Biochemist: How does an antibody grip a site that mixes exposed backbone, prolines and valines with a charged glutamate and arginine? That is the problem posed by our target, a peptidase M23 domain-containing protein from Actinomycetes.

The target sequence is: MDPAALHRTWSWPLTPRPSVLAPYVAPRSTYGAGHRGIDVAAAQGQEVLSVDAGVVTHVGVVAGRGTVSVTHASGLRSTYEPVRGSADTGSTVVAGQVIGTVVGRTHCGSVCLHLGARRGEGYTDPRPLLGGGPVILLPLEAGS

The starting antibody Fv is: VH: EVQLVESGGGLIQPGGSLRLSCAASGLIFRLHWMSWVRQAPGKGLEWVSVISQSGITNYADSVKGRFTISRDNSKNTLYLQMNSLRAEDTAVYYCARYRQDDFSWGQGTLVTVSS VL: DIQMTQSPSSLSASVGDRVTITCQASQDISFRLNWYQQKPGKAPKLLIYDASTLQTGVPSRFSGSGSGTDFTFTISSLQPEDIATYYCQQFGAYSSTFGQGTRLEIK

Co-folded model of the target and the binder:
Amino acid sequence: MDPAALHRTWSWPLTPRPSVLAPYVAPRSTYGAGHRGIDVAAAQGQEVLSVDAGVVTHVGVVAGRGTVSVTHASGLRSTYEPVRGSADTGSTVVAGQVIGTVVGRTHCGSVCLHLGARRGEGYTDPRPLLGGGPVILLPLEAGS
Amino acid sequence: EVQLVESGGGLIQPGGSLRLSCAASGLIFRLHWMSWVRQAPGKGLEWVSVISQSGITNYADSVKGRFTISRDNSKNTLYLQMNSLRAEDTAVYYCARYRQDDFSWGQGTLVTVSS
Amino acid sequence: DIQMTQSPSSLSASVGDRVTITCQASQDISFRLNWYQQKPGKAPKLLIYDASTLQTGVPSRFSGSGSGTDFTFTISSLQPEDIATYYCQQFGAYSSTFGQGTRLEIK
Repeated sequence: MDPAALHRTWSWPLTPRPSVLAPYVAPRSTYGAGHRGIDVAAAQGQEVLSVDAGVVTHVGVVAGRGTVSVTHASGLRSTYEPVRGSADTGSTVVAGQVIGTVVGRTHCGSVCLHLGARRGEGYTDPRPLLGGGPVILLPLEAGS
Repeated sequence: EVQLVESGGGLIQPGGSLRLSCAASGLIFRLHWMSWVRQAPGKGLEWVSVISQSGITNYADSVKGRFTISRDNSKNTLYLQMNSLRAEDTAVYYCARYRQDDFSWGQGTLVTVSS
Repeated sequence: DIQMTQSPSSLSASVGDRVTITCQASQDISFRLNWYQQKPGKAPKLLIYDASTLQTGVPSRFSGSGSGTDFTFTISSLQPEDIATYYCQQFGAYSSTFGQGTRLEIK
């Protein structure tokens, strides 16, 4: 799937919209150095929101950190860490629905949430998928 | 069209209690953070309280311990229980909602606390 | 918690003037600052969110800038209908604070 076709199909995983602390950095090889998602500023206990509608496909511990994954109709999977999940695996969620809270140590020097975007075994930059930017055209519920 | 309609304001004596309600329509209520903001006559805006999707709450220091925010997602309604009211709580109370970049206010309800 | 200091507290300007209002936060709030316009007897109206993003339907003469602790709101060419009180507001994860407001009058 062309990432441009999915541009701005994700909402932010935290409220209010977080600062991005570290951008995605594509690794040069499968096991090479890089950053396989983005890190956004967070607070301990902050509610974590699904970026898109989908099904929760993982809630558990990966490499010592609590992780939630949501698989979306687009074929993308969003991943969130460190998160204590509050939704059960197999649950259907909508965009912006709470799926857990930020809990645990982070790699950022401050509290942060790591957001990943995966398709199959590959990683892609989640930033183009997210809404927001210099010009926002989001009216309050489009006048019903 | 999003509508937020506050009610339950009125005249009360110091030490009394009131419960404010905010009926919301035109939105997916359960996905919004909700808050109360107040404005004393002739004064500026003061944030009062917030409640998250899952019910995490916080309060301004001036009302902590006296006010309780709550929500009923099945009725699309936000509440503010105000106890031990004081003269300085006199204000127009606004209901507000927030989801991502969506932010709007109700028209307010007046609470007057006087002898 | 976070104190928002807004300057000036009142301001008079002529139609067509460039108007500048500032807010200073007591600690770093990144870009999480909104600007509101309030006319007498009315609820506040959001003009700018996330420091610099113009709300849909708001005239382009309104703008905002800044990040961290120092923020600026500008009206590039003041119009008669801009008579109002203007407020800044910071958002944290579970708290918020408003500046004390700036009353804008037109001569």

Structural biologist: Every structure and every verdict on binding here comes from computation, not measurement. Antibody residues carry H: or L: for the heavy or light chain, and target residues have no prefix. Numbering runs sequentially along each chain.

Biochemist: What happens with S to I at position H:54 and R to F at position L:32?

Structural biologist: Predicted binding is far weaker. In the starting design, H:S54 hydrogen-bonds to E47 through its side chain and backbone, while L:R32 rests against P16. Isoleucine has no hydroxyl to offer the glutamate, which may matter, but the mutant cannot be placed reliably and neither edit can be blamed alone.

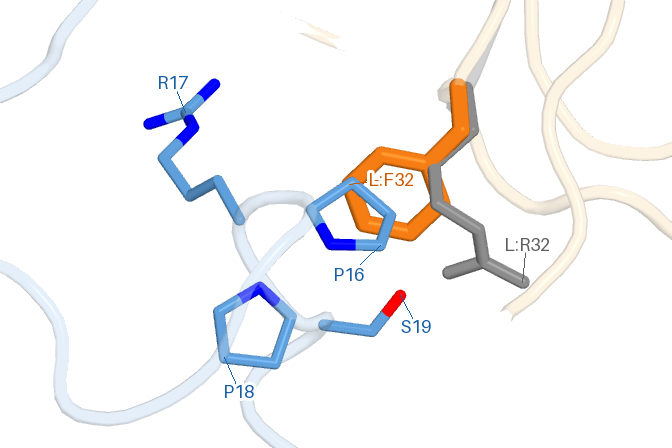
R to F at position L:32, overlaid on the earlier pose near P16 to S19, with the old side chain gray, the new one orange and target residues blue. These views use one predicted model apiece and draw its polar contacts as dashes; the text counts only contacts that most of the models share.

Biochemist: And S to M at position H:54, with R to Q at position H:99?

Structural biologist: Computed binding goes down. Methionine keeps the backbone bond to E47 and lies against E47, V98 and T101, but the hydroxyl bond is gone. Glutamine loses the bond from H:R99 to the A95 backbone, and the antibody shifts. The added packing apparently fails to cover these losses.

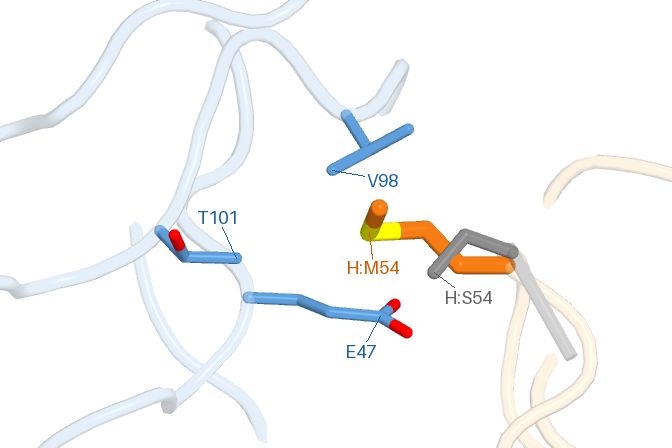
S to M at position H:54, with E47, V98 and T101.

Biochemist: What about F to L at position L:91 and A to P at position L:93?

Structural biologist: The modelled interface improves, and this mutant becomes the current lead. In CDR-L3, leucine keeps the contact with P16, while proline settles against Q46, which alanine only grazes. The pose adjusts, and L:R32 gains a hydrogen bond to S19. Proline may also stiffen the loop, though this pair does not separate the edits.

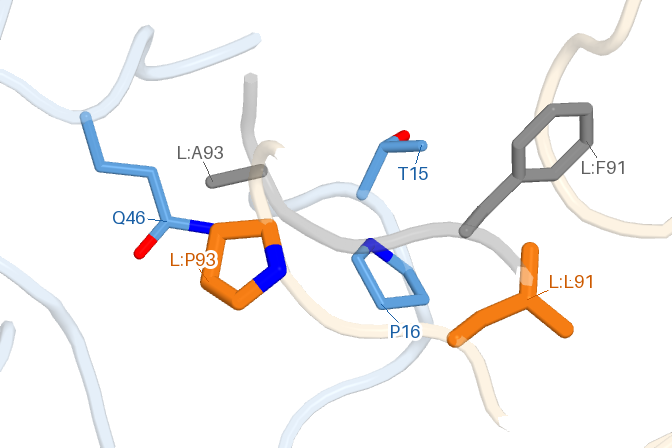
A to P at position L:93 and F to L at position L:91, with T15, P16 and Q46.

Biochemist: How does W to T at position H:33 fare?

Structural biologist: Predicted binding is stronger, so the edit is kept. In the preceding lead, this CDR-H1 tryptophan touches T15 and hydrogen-bonds to E47. Threonine hardly reaches T15, and H:Y98 loses its contact there too. Lost contacts do not explain a gain; perhaps the bulky ring is awkward to accommodate.

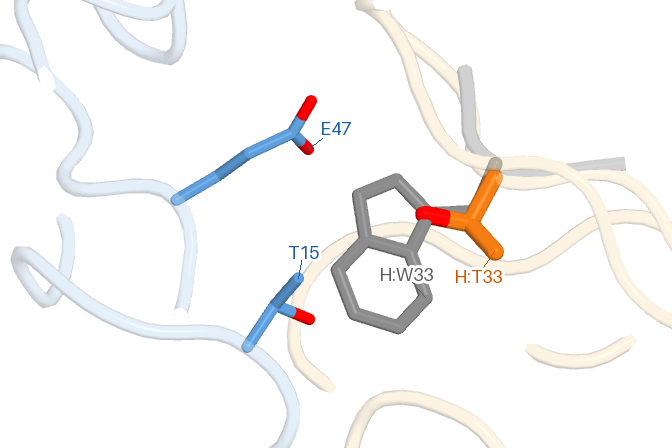
W to T at position H:33, with T15 and E47.

Biochemist: Take S to V at position H:54, G to N at position H:55 and R to K at position H:99.

Structural biologist: Together they are expected to hurt. Valine retains the backbone bond to E47 and touches V98, but its side chain cannot hydrogen-bond. Asparagine loses glycine's faint contact with E47, and lysine, though still positive, drops the bond to A95. The missing hydroxyl is again a suspect.

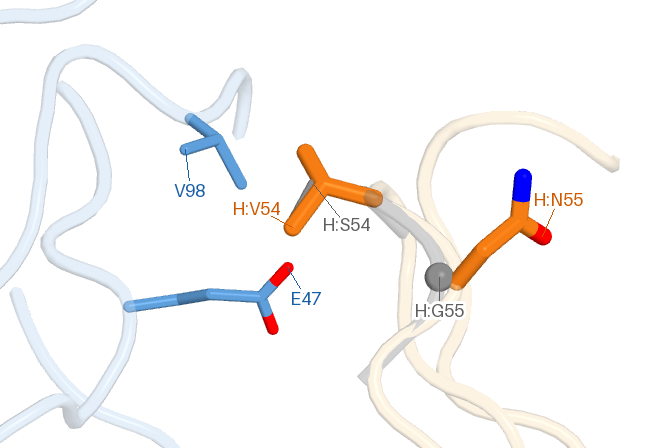
S to V at position H:54 and G to N at position H:55, with E47 and V98.

Biochemist: What does R to Y at position H:99 do alone?

Structural biologist: Computed binding stays about level, and the current lead stands. This CDR-H3 residue trades its bond to the A95 backbone for packing against G96, while neighbouring H:Y98 gains contact with T15 and P16. The arginine's bond therefore looks replaceable.

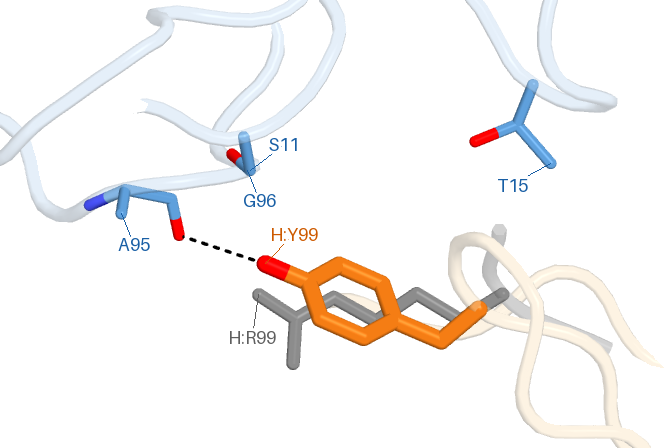
R to Y at position H:99, with T15, A95 and G96.

Biochemist: And Q to H at position H:53?

Structural biologist: The modelled interface deteriorates sharply. This CDR-H2 glutamine hydrogen-bonds to the backbone of G96 and V98. Histidine lies against L49 and V98 without those bonds; elsewhere, H:Q100 moves from W12 to P16 and R17, and L:R32 leaves P16. A flexible amide probably reaches backbone groups that a rigid ring cannot.

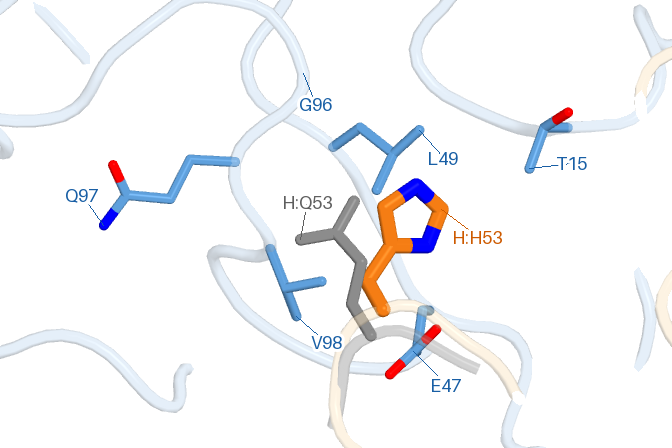
Q to H at position H:53, with L49, G96 and V98.

Biochemist: What of R to G at position H:99, F to D at position L:31 and R to Q at position L:32?

Structural biologist: Predicted binding is essentially unchanged, so the mutant is set aside. Glycine gives up the A95 bond. In CDR-L1, aspartate replaces the ring's packing along R17, P18 and S19 with a hydrogen bond to S19, and glutamine exchanges contacts with P16 and S19 for a bond to the R17 backbone. The pose shifts, and gains and losses may cancel.

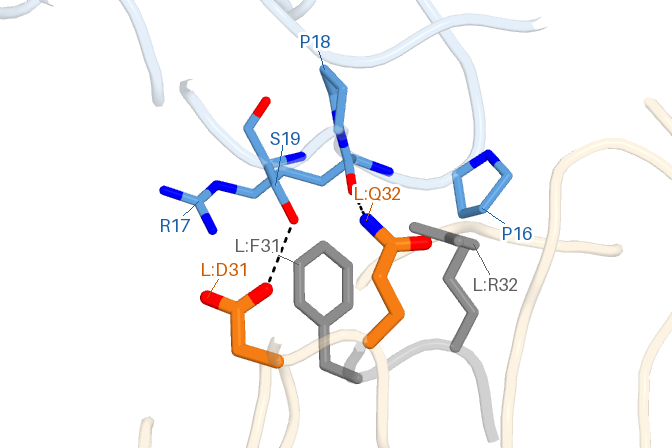
R to Q at position L:32 and F to D at position L:31, with P16 to S19.

Biochemist: Suppose an earlier edit is reversed, with L to F at position L:91.

Structural biologist: Computed binding hardly moves, and leucine stays. Either hydrophobic side chain sits against P16, although H:Q100 loses its packing with W12 here. This suggests that L:P93 accounts for more of the earlier gain, with the caveat that H:33 has changed since.

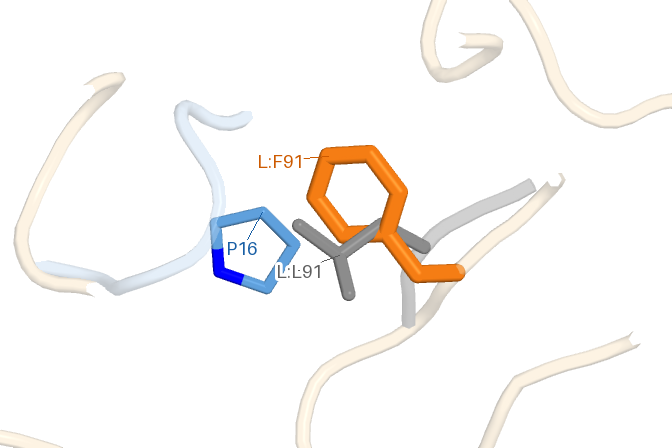
L to F at position L:91, with P16.

Biochemist: How about R to K at position H:30, R to N at position L:32 and P to A at position L:93?

Structural biologist: Computed binding goes down steeply. Lysine loses a marginal contact with V94 and Q97, asparagine bonds to R17 instead of S19, and alanine gives up most of proline's contact with P16 and Q46. The antibody moves, reaching G133 and P134 but breaking the bond from H:Q53 to V98. Removing the proline is a plausible cause, though it is not isolated.

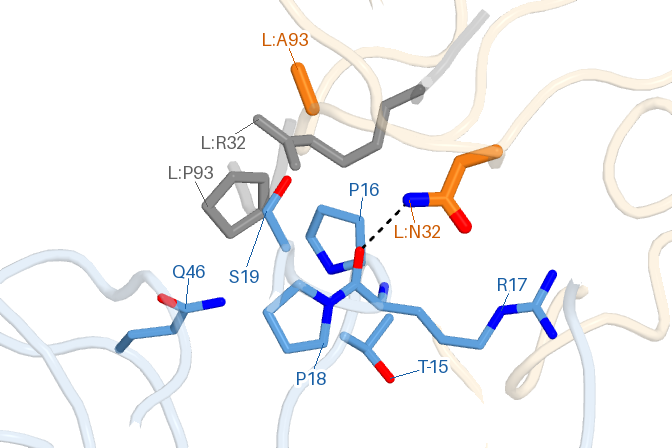
R to N at position L:32 and P to A at position L:93, with P16, R17, S19 and Q46.

Biochemist: And R to S at position H:30 by itself?

Structural biologist: It is expected to make little difference, and is not kept. The arginine only brushes V94 and Q97, and serine makes no lasting contact. H:Q100 also lets go of W12, so neither region seems to carry much of the interface.

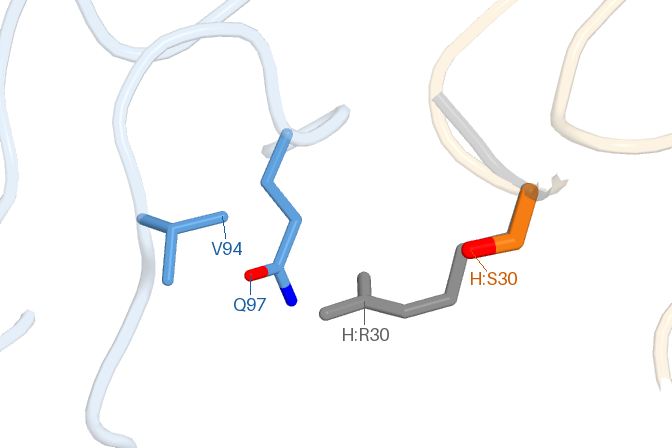
R to S at position H:30, with V94 and Q97.

Biochemist: What comes of I to K at position H:28, R to G at position H:99 and R to Q at position L:32?

Structural biologist: Computed binding goes up, and all three edits enter the current lead. Glutamine again bonds to the R17 backbone in place of arginine's contacts with P16 and S19. Glycine forfeits the A95 bond, L:S30 loses its bond to S19, and neither residue at H:28 holds the target. The earlier mutant with H:G99 and L:Q32 shows no gain, so keeping L:F31 or adding H:K28 presumably makes the difference; the contacts cannot settle which.

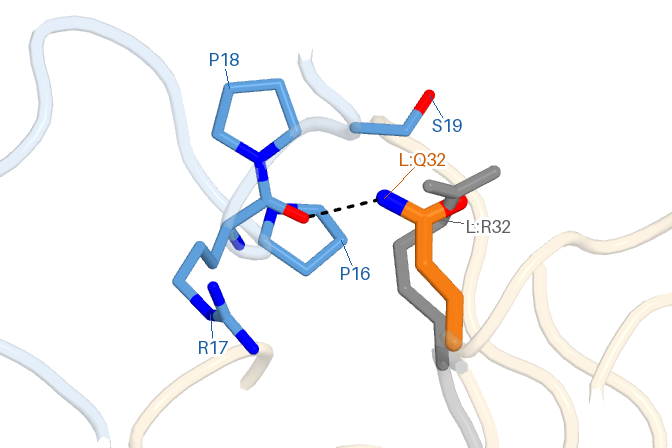
R to Q at position L:32, with P16, R17, P18 and S19.

Biochemist: Consider I to H at position H:56, F to S at position L:31 and P to Y at position L:93.

Structural biologist: Predicted binding is much weaker. Histidine scarcely meets E47, where isoleucine fits closely, and serine cannot cover R17 to S19 as phenylalanine does. Tyrosine reaches A43, Q46 and the G45 backbone, but the pose changes, and H:Q53 and L:Y94 lose their bonds to E47. The new contacts seem to come at the expense of more useful ones.

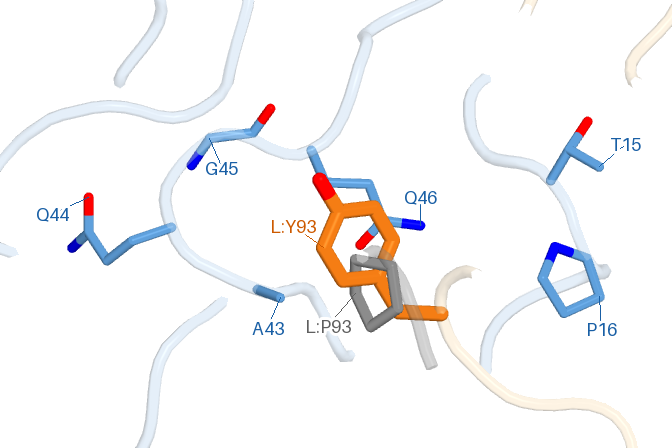
P to Y at position L:93, with A43, G45 and Q46.

Biochemist: What does S to T at position H:54 give?

Structural biologist: The modelled interface holds steady, and serine remains. Threonine preserves the side-chain and backbone bonds to E47 while adding packing against E47 and V98. Valine has nearly the same shape without the hydroxyl, which supports a role for that group, although the valine, methionine and isoleucine mutants all carry other edits.

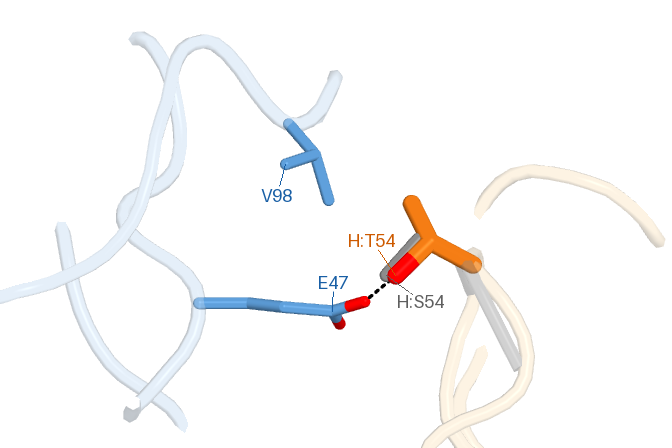
S to T at position H:54, with E47 and V98.

Biochemist: And Y to K at position L:94?

Structural biologist: Predicted binding is about the same, so tyrosine stays. Its packing against Q46 and its bond to the E47 backbone disappear, and lysine only skims A43 and Q44. Other contacts may compensate: H:D101 forms a salt bridge with R17, H:S52 presses against E47, and L:P93 meets A43.

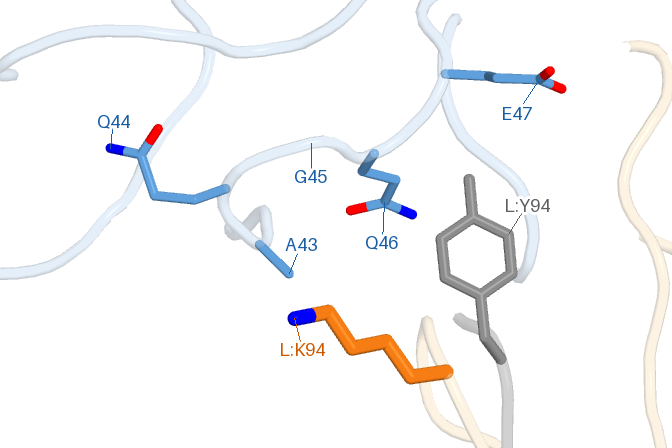
Y to K at position L:94, with A43, Q44, Q46 and E47.

Biochemist: What follows from Q to T at position H:53 and D to W at position L:50?

Structural biologist: The pair is expected to hurt badly. No dependable pose emerges, so I can reason only from the old contacts. Threonine is probably too short to reproduce glutamine's bonds to G96 and V98, and tryptophan cannot replace the salt bridge from L:D50, in CDR-L2, to R17. Either loss could be responsible.

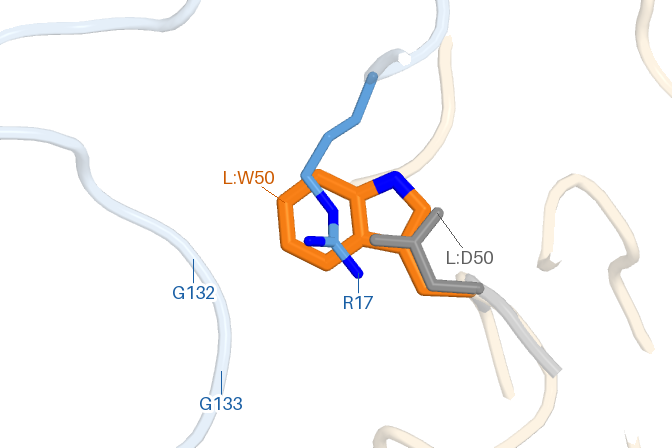
D to W at position L:50, overlaid on the earlier pose, with R17, G132 and G133.

Biochemist: How does S to T at position L:30 turn out?

Structural biologist: Computed binding is practically unaltered, and the edit is not carried forward. Threonine sits against S19, which serine only grazes in the current lead, but the extra methyl group appears to add little.

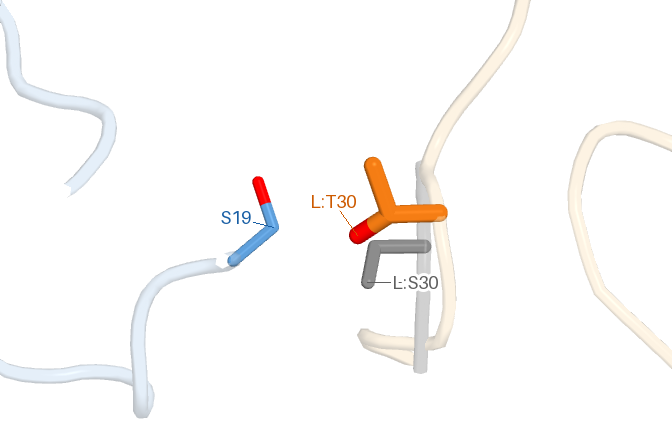
S to T at position L:30, with S19.

Biochemist: Which design is best overall?

Structural biologist: The one carrying H:K28, H:T33, H:G99, L:Q32, L:L91 and L:P93. Its predicted binding is far stronger than the starting design's, and its interface is modelled with confidence.

Its sequence is: VH: EVQLVESGGGLIQPGGSLRLSCAASGLKFRLHTMSWVRQAPGKGLEWVSVISQSGITNYADSVKGRFTISRDNSKNTLYLQMNSLRAEDTAVYYCARYGQDDFSWGQGTLVTVSS VL: DIQMTQSPSSLSASVGDRVTITCQASQDISFQLNWYQQKPGKAPKLLIYDASTLQTGVPSRFSGSGSGTDFTFTISSLQPEDIATYYCQQLGPYSSTFGQGTRLEIK

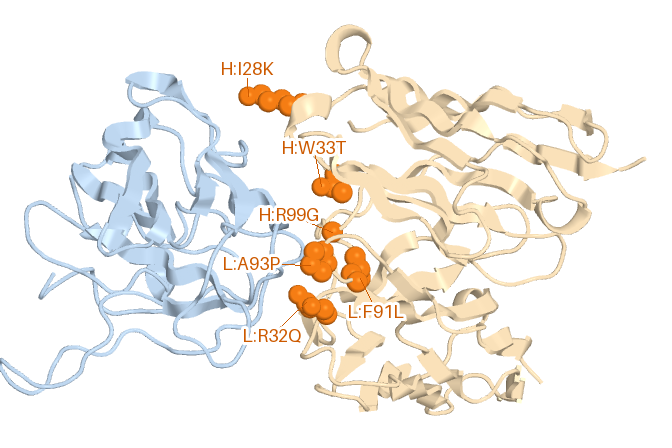
The whole final complex, with the target pale blue, the antibody pale orange and side chains that differ from the start as orange spheres.

Biochemist: So what does this target want from a binder?

Structural biologist: The predictions favor precise hydrogen bonding from CDR-H2. The clearest case is glutamine at H:53, reaching the backbone of G96 and V98. Beside it, serine or threonine at H:54 offers E47 a hydroxyl, supported by H:S52 and H:I56. At H:33, threonine is preferred to tryptophan.

On the light chain, the favored arrangement has an aromatic L:31 along R17 to S19, glutamine at L:32 bonding to the R17 backbone, and an acidic L:50 pairing with that arginine. Leucine or phenylalanine at L:91 covers P16, and proline at L:93 meets Q46. Most of these preferences are inferred from combined edits, so they are less certain. H:30, H:99, L:30 and L:94 tolerate the single replacements tried.

The predictions argue against histidine at H:53, a purely hydrophobic side chain at H:54, and combinations that remove L:P93 or L:D50. Extra packing is not expected to help when it costs the CDR-H2 hydrogen bonds to E47, G96 and V98.